Nanobody Variants Against Ribonuclease VapC

The target is ribonuclease VapC from Eubacteriales.

Target sequence: MRSNGFLLDTTLLIDFLRGREEAVAMLNGLVEEGPLACCPVTVAELFSGAGPDELHRIEELFDALVYHPIDYRTARRAGLYRRDYQRKGITLSISDTLIAAVAVENSLTFLTKNVRHFPMPELAVIEYS

Starting nanobody sequence: EVQLVESGGGLVQPGGSLRLSCAASGFNFQGQYWIGWVRRAPGKGEELVARIRLFKGKTYYADSVKGRFTISADISKNTAYLQMNSLRVEDTAVYYCARSLVLGRSVEDVDIWGQGTLVTVSS

Computed backbone of the complex, before any changes:
Amino acid sequence: MRSNGFLLDTTLLIDFLRGREEAVAMLNGLVEEGPLACCPVTVAELFSGAGPDELHRIEELFDALVYHPIDYRTARRAGLYRRDYQRKGITLSISDTLIAAVAVENSLTFLTKNVRHFPMPELAVIEYS
Amino acid sequence: EVQLVESGGGLVQPGGSLRLSCAASGFNFQGQYWIGWVRRAPGKGEELVARIRLFKGKTYYADSVKGRFTISADISKNTAYLQMNSLRVEDTAVYYCARSLVLGRSVEDVDIWGQGTLVTVSS
Repeated sequence: MRSNGFLLDTTLLIDFLRGREEAVAMLNGLVEEGPLACCPVTVAELFSGAGPDELHRIEELFDALVYHPIDYRTARRAGLYRRDYQRKGITLSISDTLIAAVAVENSLTFLTKNVRHFPMPELAVIEYS
Repeated sequence: EVQLVESGGGLVQPGGSLRLSCAASGFNFQGQYWIGWVRRAPGKGEELVARIRLFKGKTYYADSVKGRFTISADISKNTAYLQMNSLRVEDTAVYYCARSLVLGRSVEDVDIWGQGTLVTVSS
């Protein structure tokens, strides 16, 4: 069953840009199953860590991905995620709640090594190593 | 099974034209892949000639063919085309249709190869 695509986490994209074999193989496999996507949080994170010689490669990467912006409804969901989980004793970062909200609002499957940061039952998550 | 089948090669005089076709099966042309041509001339290495990614309409051409070759695609036929105009003797090569992933900018990034079609340019 295909989702509307795969939202890629920052670590996977960094590993891909740096040519790590597992990340390259994973993106090669996923692109056959559905669109590869990104969101504003991931864009900001990659550029924030970029060296001067990496900027053009990061631009080329994001030019190839489907970009899902954060609208008011998505930002509202992220805020409520943070509030509701805090009430349960679980502190989620605003960055992770924004990512989760983008994935849920757009029916994307999120790939991450940090599954415990994404406890939302309505979020489709694939853990990768 | 992912497959690329190229056609359209042949013998042509300098200054002539040929149109290569690459029919794809087993994957979606509208996806985030690059599809294009790599050529291998006798006694020479591989050269990435041209490629297209229909997602956002990106194209690439080697400097050696820029202005003479045009890559395009027909989504309804899942087929890419290379229009080769003003052909020169140095364009003589086996032309392989090739698929590569999102950032594939070189021959080493090609993951699926066609079987090749020979283009001979001679007077």

All structures and binding effects described here are model predictions, and experiments might show something different.

The first design puts leucine in place of the nanobody's Phe55, which lies against target Ala64, Leu65 and Val66, and asparagine in place of Leu101, which contacts target Phe16, Leu27, Asn28 and Val31. The pair is predicted to be tolerated, with little change in rank, and the starting nanobody remains the current lead. Leu55 only grazes target Val66, while Asn101 hydrogen-bonds to target Asn28, so a loss and a gain may cancel.

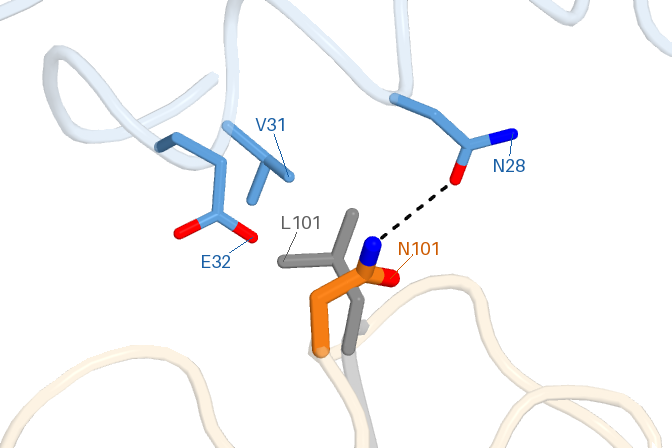
Asparagine (orange) in place of Leu101 (gray, overlaid on the new pose), with target Asn28, Val31 and Glu32 (blue). Throughout, dashed lines are the polar contacts of just the one model drawn; the text counts only contacts that most of the models share.

The second design has tyrosine in place of that same Phe55, in CDR2, and glycine in place of Ser100, a CDR3 residue with no steady target contact. It ranks lower. No reliable pose emerges to show whether the added hydroxyl or a more flexible loop is responsible.

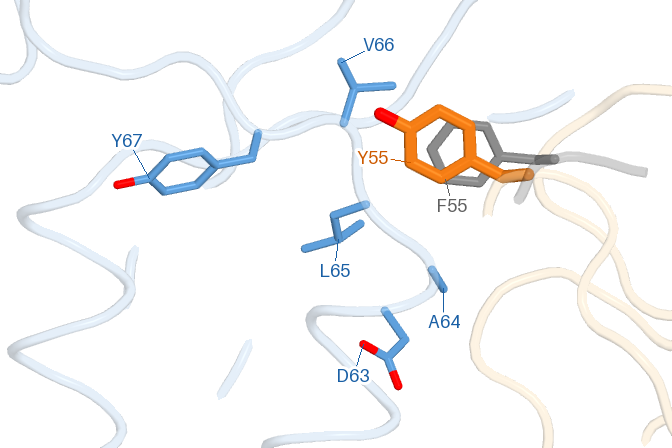
Tyrosine in place of Phe55, with target Ala64, Leu65 and Val66.

In CDR1, Gln32 touches target Val31, Pro35 and Leu36 and hydrogen-bonds to the target backbone at Leu36 and Ala64. Tyrosine in its place is predicted to be severely damaging. The complex cannot be modelled with confidence, but a bulky ring probably cannot reproduce the amide's hydrogen bonds.

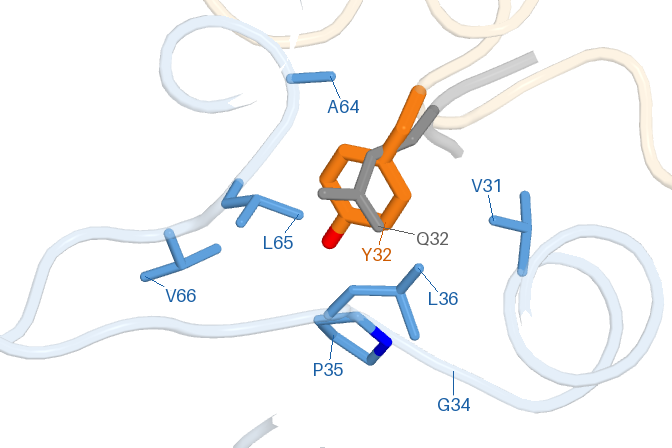
Tyrosine in place of Gln32, with target Pro35, Leu36 and Ala64.

Lysine in place of the same backbone-bonded Gln32 ranks far lower, again without a dependable pose. Lysine is slender but can only donate hydrogen bonds, which suggests that glutamine's ability to both donate and accept matters here.

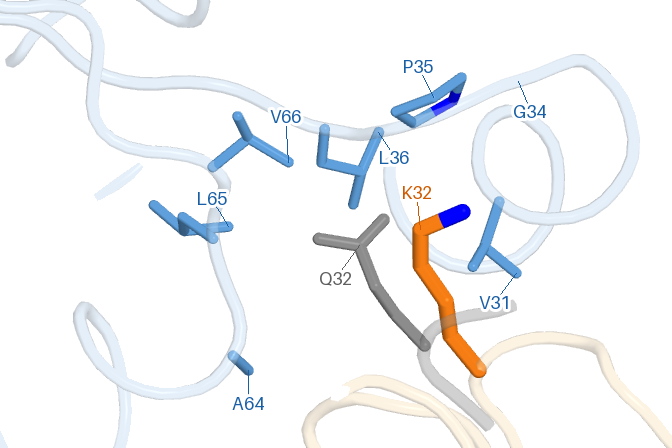
Lysine in place of Gln32, with target Pro35, Leu36 and Ala64.

The fifth design puts isoleucine in place of both Tyr33, which touches target Val31, and Arg53, which forms a salt bridge with target Asp63 and contacts target Ala64. It is predicted to bind more tightly and becomes the current lead. Ile33 has no steady partner, Ile53 rests against target Asp63, and the nanobody's Tyr60 now hydrogen-bonds to that aspartate. Several salt bridges disappear, so they may contribute little, as is common where water competes for the charges. Neither replacement can be credited alone.

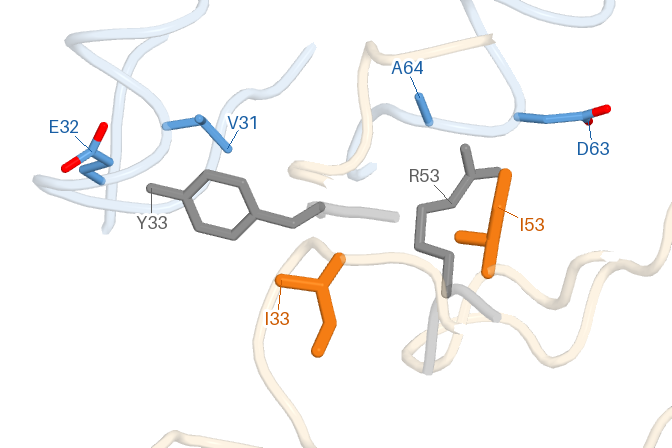
Isoleucines in place of Tyr33 and Arg53, with target Val31, Asp63 and Ala64.

Next, asparagine goes in place of Lys56, which hydrogen-bonds to the target backbone at Phe62, Asp63 and Leu65, and lysine in place of Gly104, which has no steady contact. This design ranks far below the current lead. Asn56 keeps only the bond to target Asp63, and Lys104 brushes target Asn28. Asparagine may be too short, although losing glycine could also strain CDR3.

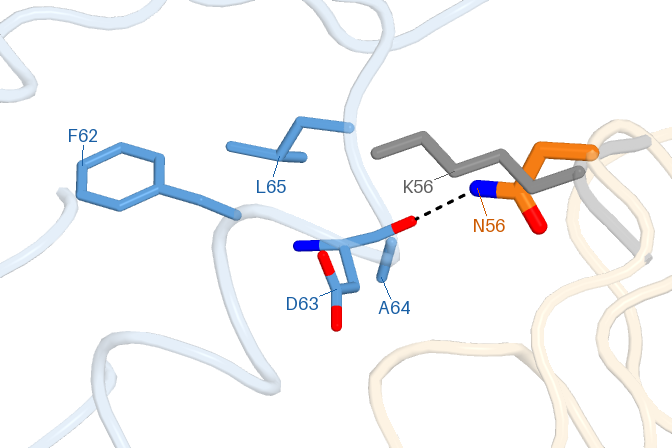
Asparagine in place of Lys56, with target Phe62, Asp63 and Leu65.

The seventh design combines tyrosine in place of Phe55, still against target Ala64 through Val66, with phenylalanine in place of Leu103, which contacts target Phe16, Leu27 and Leu36. It is predicted to bind much more weakly. Tyr55 retains only target Val66, while Phe103 gives up target Leu27 and reaches target Leu61, Ala64 and Leu65. The larger side chain may intrude on the surface that position 55 occupied.

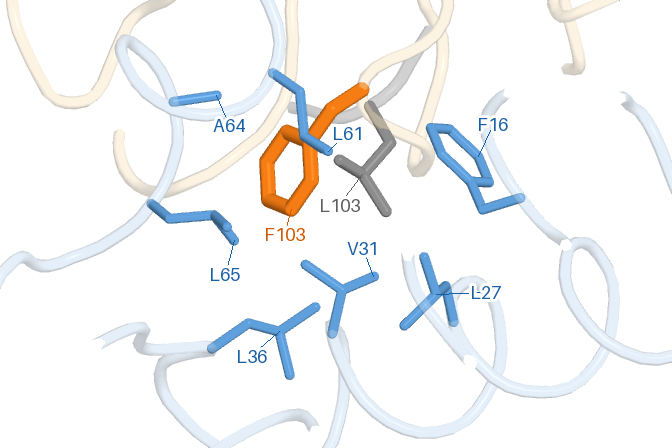
Phenylalanine in place of Leu103, with target Phe16, Leu36, Leu61 and Leu65.

In the current lead, Leu101 touches target Val31 and Glu32. Asparagine in its place, now as a single replacement, is predicted to be advantageous and is carried forward. Asn101 keeps the contact with target Val31 and hydrogen-bonds to target Asn28, and the nanobody's Leu103 gains contact with both. In this pose, a small amide seems to suit the partly polar helix surface.

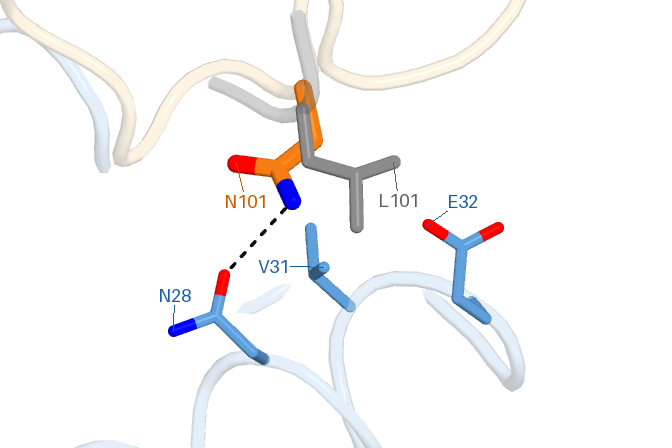
Asparagine in place of Leu101, with target Asn28, Val31 and Glu32.

The ninth design has leucine in place of both Phe55, beside target Ala64 through Val66, and Asn101, the partner of target Asn28. It ranks far lower. Leu55 touches the same residues as the ring did, but the hydrogen bond at 101 and the added Leu103 contacts vanish. Undoing the previous gain probably explains part of the drop, and leucine may fill position 55 less well.

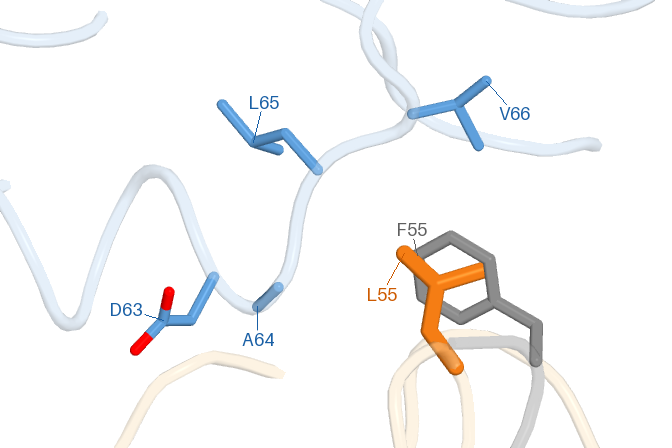
Leucine in place of Phe55, with target Ala64, Leu65 and Val66.

Isoleucine in place of Lys56, the partner of the target backbone, comes next, with alanine in place of Val102, which touches target Ala64. Together they are predicted to be highly damaging. The pose is uncertain, but an isoleucine side chain cannot form hydrogen bonds and alanine offers less nonpolar surface, so either could contribute.

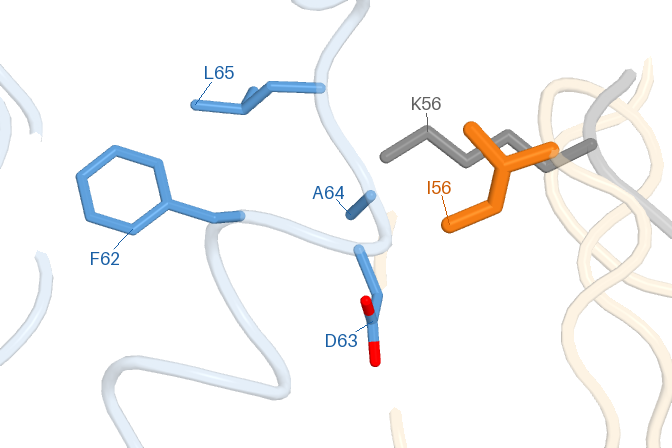
Isoleucine in place of Lys56, overlaid on the earlier pose, with target Phe62, Asp63 and Leu65.

The eleventh design puts histidine in place of Lys58, tyrosine in place of Val102 and methionine in place of Leu103. On the target, the old residues touch Asp63, Ala64 and the patch around Phe16 and Leu27, respectively. Much weaker binding is predicted. Without a trustworthy pose, the cause remains unclear.

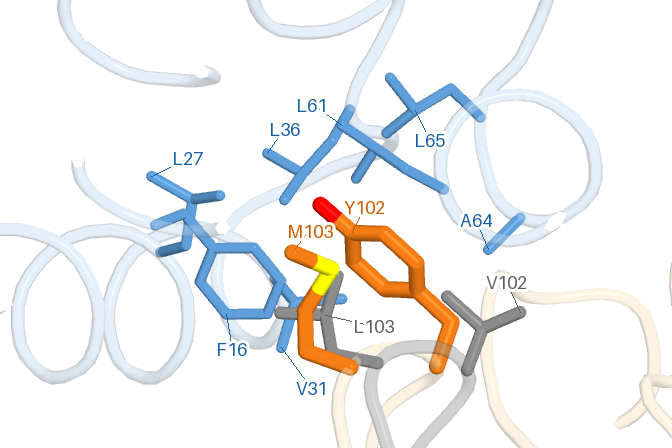
Tyrosine in place of Val102 and methionine in place of Leu103, with target Phe16, Leu27, Leu36 and Ala64.

Another design pairs asparagine in place of Phe55, on its nonpolar patch, with tryptophan in place of Arg105, which forms a salt bridge with target Glu60 but lies against the like-charged target Arg57. It ranks far lower and yields no convincing pose. Losing both the phenyl ring and the salt bridge plausibly outweighs any relief of repulsion.

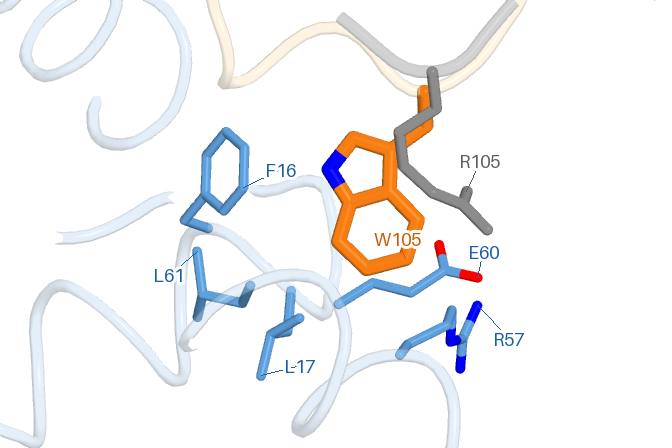
Tryptophan in place of Arg105, with target Phe16, Arg57 and Glu60.

The thirteenth design isolates asparagine in place of Lys56, whose amine bonds to the target backbone at Phe62, Asp63 and Leu65. The replacement is predicted to be strongly damaging. The nanobody adopts a different pose, with Asn56 just reaching target Ala64. Lysine's length and positive charge probably suit the carbonyls exposed at the end of this target helix.

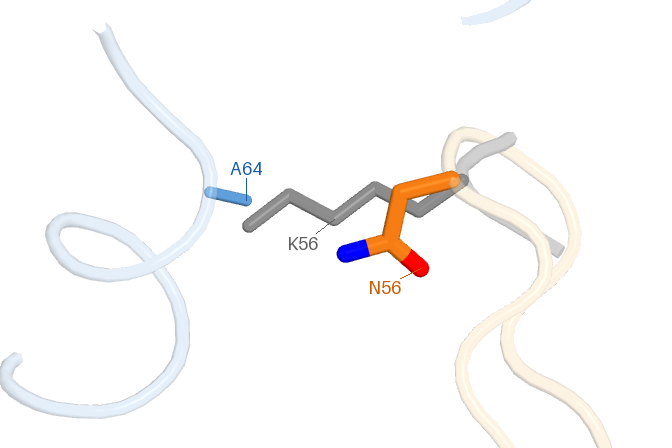
Asparagine in place of Lys56, with the old nanobody overlaid on the new pose near target Ala64.

The following design has isoleucine in place of both Phe55 and Leu103, which cover nonpolar surface around target Val66 and Phe16, and methionine in place of Arg105, the partner of target Glu60. It is predicted to bind far more weakly. Both isoleucines touch less of the target, Met105 cannot form the salt bridge, and the nanobody's Gln32 loses its hydrogen bonds to the target backbone. The cost may be spread across these changes.

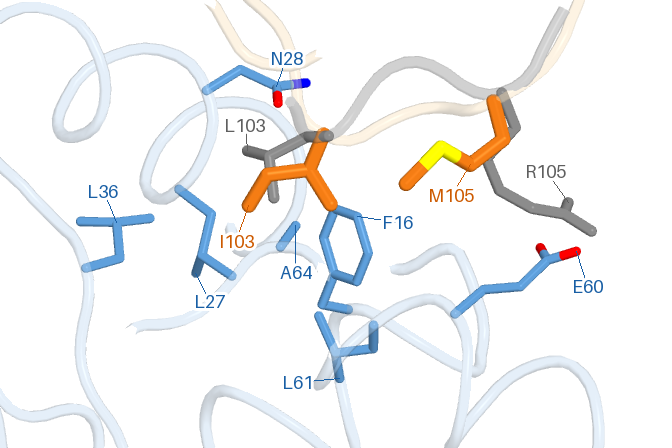
Isoleucine in place of Leu103 and methionine in place of Arg105, with target Phe16, Leu27, Asn28 and Glu60.

The fifteenth design puts glutamine in place of Ile53, leucine in place of Asn101 and isoleucine in place of Val102, whose target partners include Asp63, Asn28 and Ala64, respectively. It ranks higher and becomes the current lead. The pose shifts: Leu101 meets target Phe16, Leu27, Asn28 and Val31, Ile102 meets target Phe16, Leu36 and Leu61, and Gln53 only skims target Ala64. Fuller coverage of the hydrophobic patch is a plausible reason, though no replacement is isolated. The better residue at 101 may therefore depend on its neighbors and the pose.

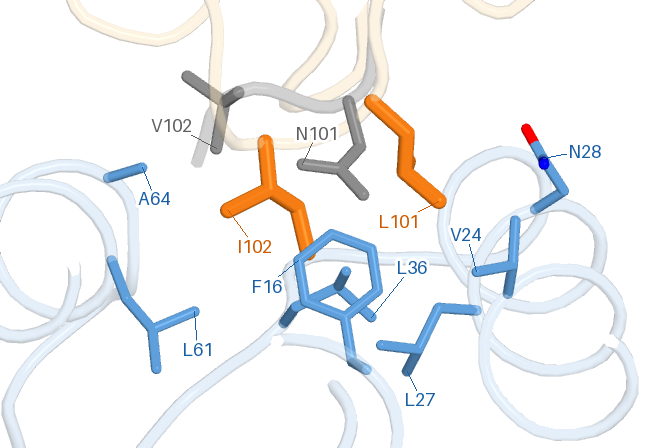
Leucine in place of Asn101 and isoleucine in place of Val102, with the old nanobody overlaid on the new pose near target Phe16, Leu27, Leu36 and Leu61.

Phe27 in CDR1 makes only glancing contact with target Glu32. Leucine in its place is predicted to be tolerated, ranking about level, and the current lead stands. The new contact is equally faint, suggesting a peripheral position.

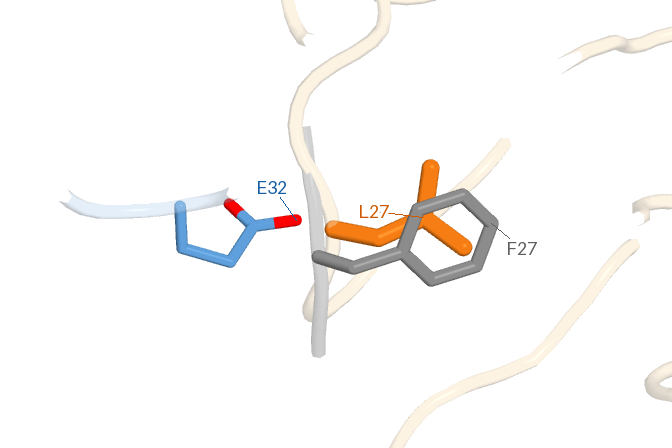
Leucine in place of Phe27, with target Glu32.

Asp109 in CDR3 forms a salt bridge with target Arg57 while lying near the like-charged target Glu60. With tryptophan in its place, the design ranks far lower. Trp109 contacts target Phe16, Leu17 and Arg57, and the nanobody's Glu108 takes over the bridge, but its Arg51 loses one with target Glu60. The added packing apparently cannot compensate for the rearranged charge pairs.

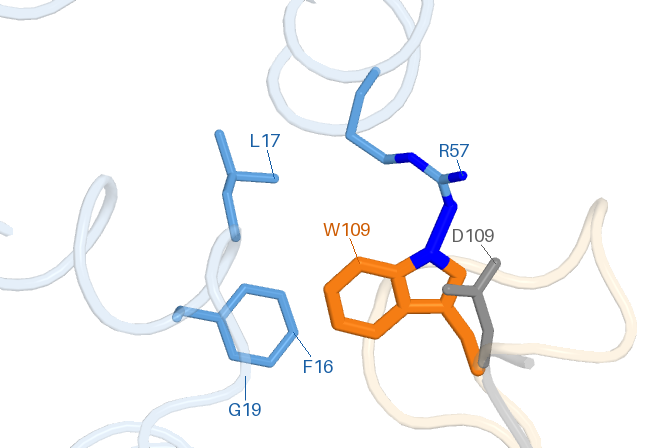
Tryptophan in place of Asp109, with target Phe16, Leu17 and Arg57.

The best design overall is the fifteenth, which ranks far higher than the start. It carries isoleucine in place of Tyr33, glutamine in place of Arg53 and isoleucine in place of Val102.

Final nanobody sequence: EVQLVESGGGLVQPGGSLRLSCAASGFNFQGQIWIGWVRRAPGKGEELVARIQLFKGKTYYADSVKGRFTISADISKNTAYLQMNSLRVEDTAVYYCARSLILGRSVEDVDIWGQGTLVTVSS

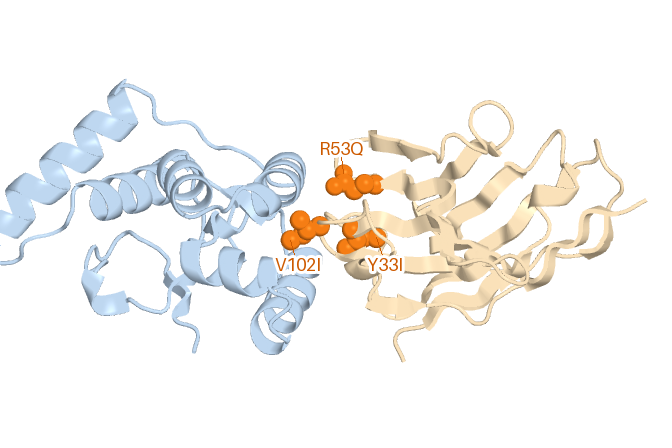
The final complex, with the target pale blue, the nanobody pale orange and side chains that differ from the start as orange spheres.

Against this target, the predictions favor branched aliphatic side chains at nanobody positions 101 to 103, covering the hydrophobic patch of target Phe16, Leu27, Leu36 and Leu61. Asparagine is an alternative at 101 in a pose that pairs it with target Asn28. Beside this core, they favor Gln32 and Lys56 for hydrogen bonds to the target backbone, and Phe55 against target Val66. The nanobody's Arg51, Lys58 and Asp109 complement the charges of target Glu60, Asp63 and Arg57, respectively, while position 53 needs no charge.

The predictions argue most clearly against tyrosine or lysine at nanobody position 32, a shorter side chain at 56 and tryptophan at 109. Aromatic residues at 102 or 103 and the loss of Arg105 also look unfavorable, although that evidence comes only from combined replacements.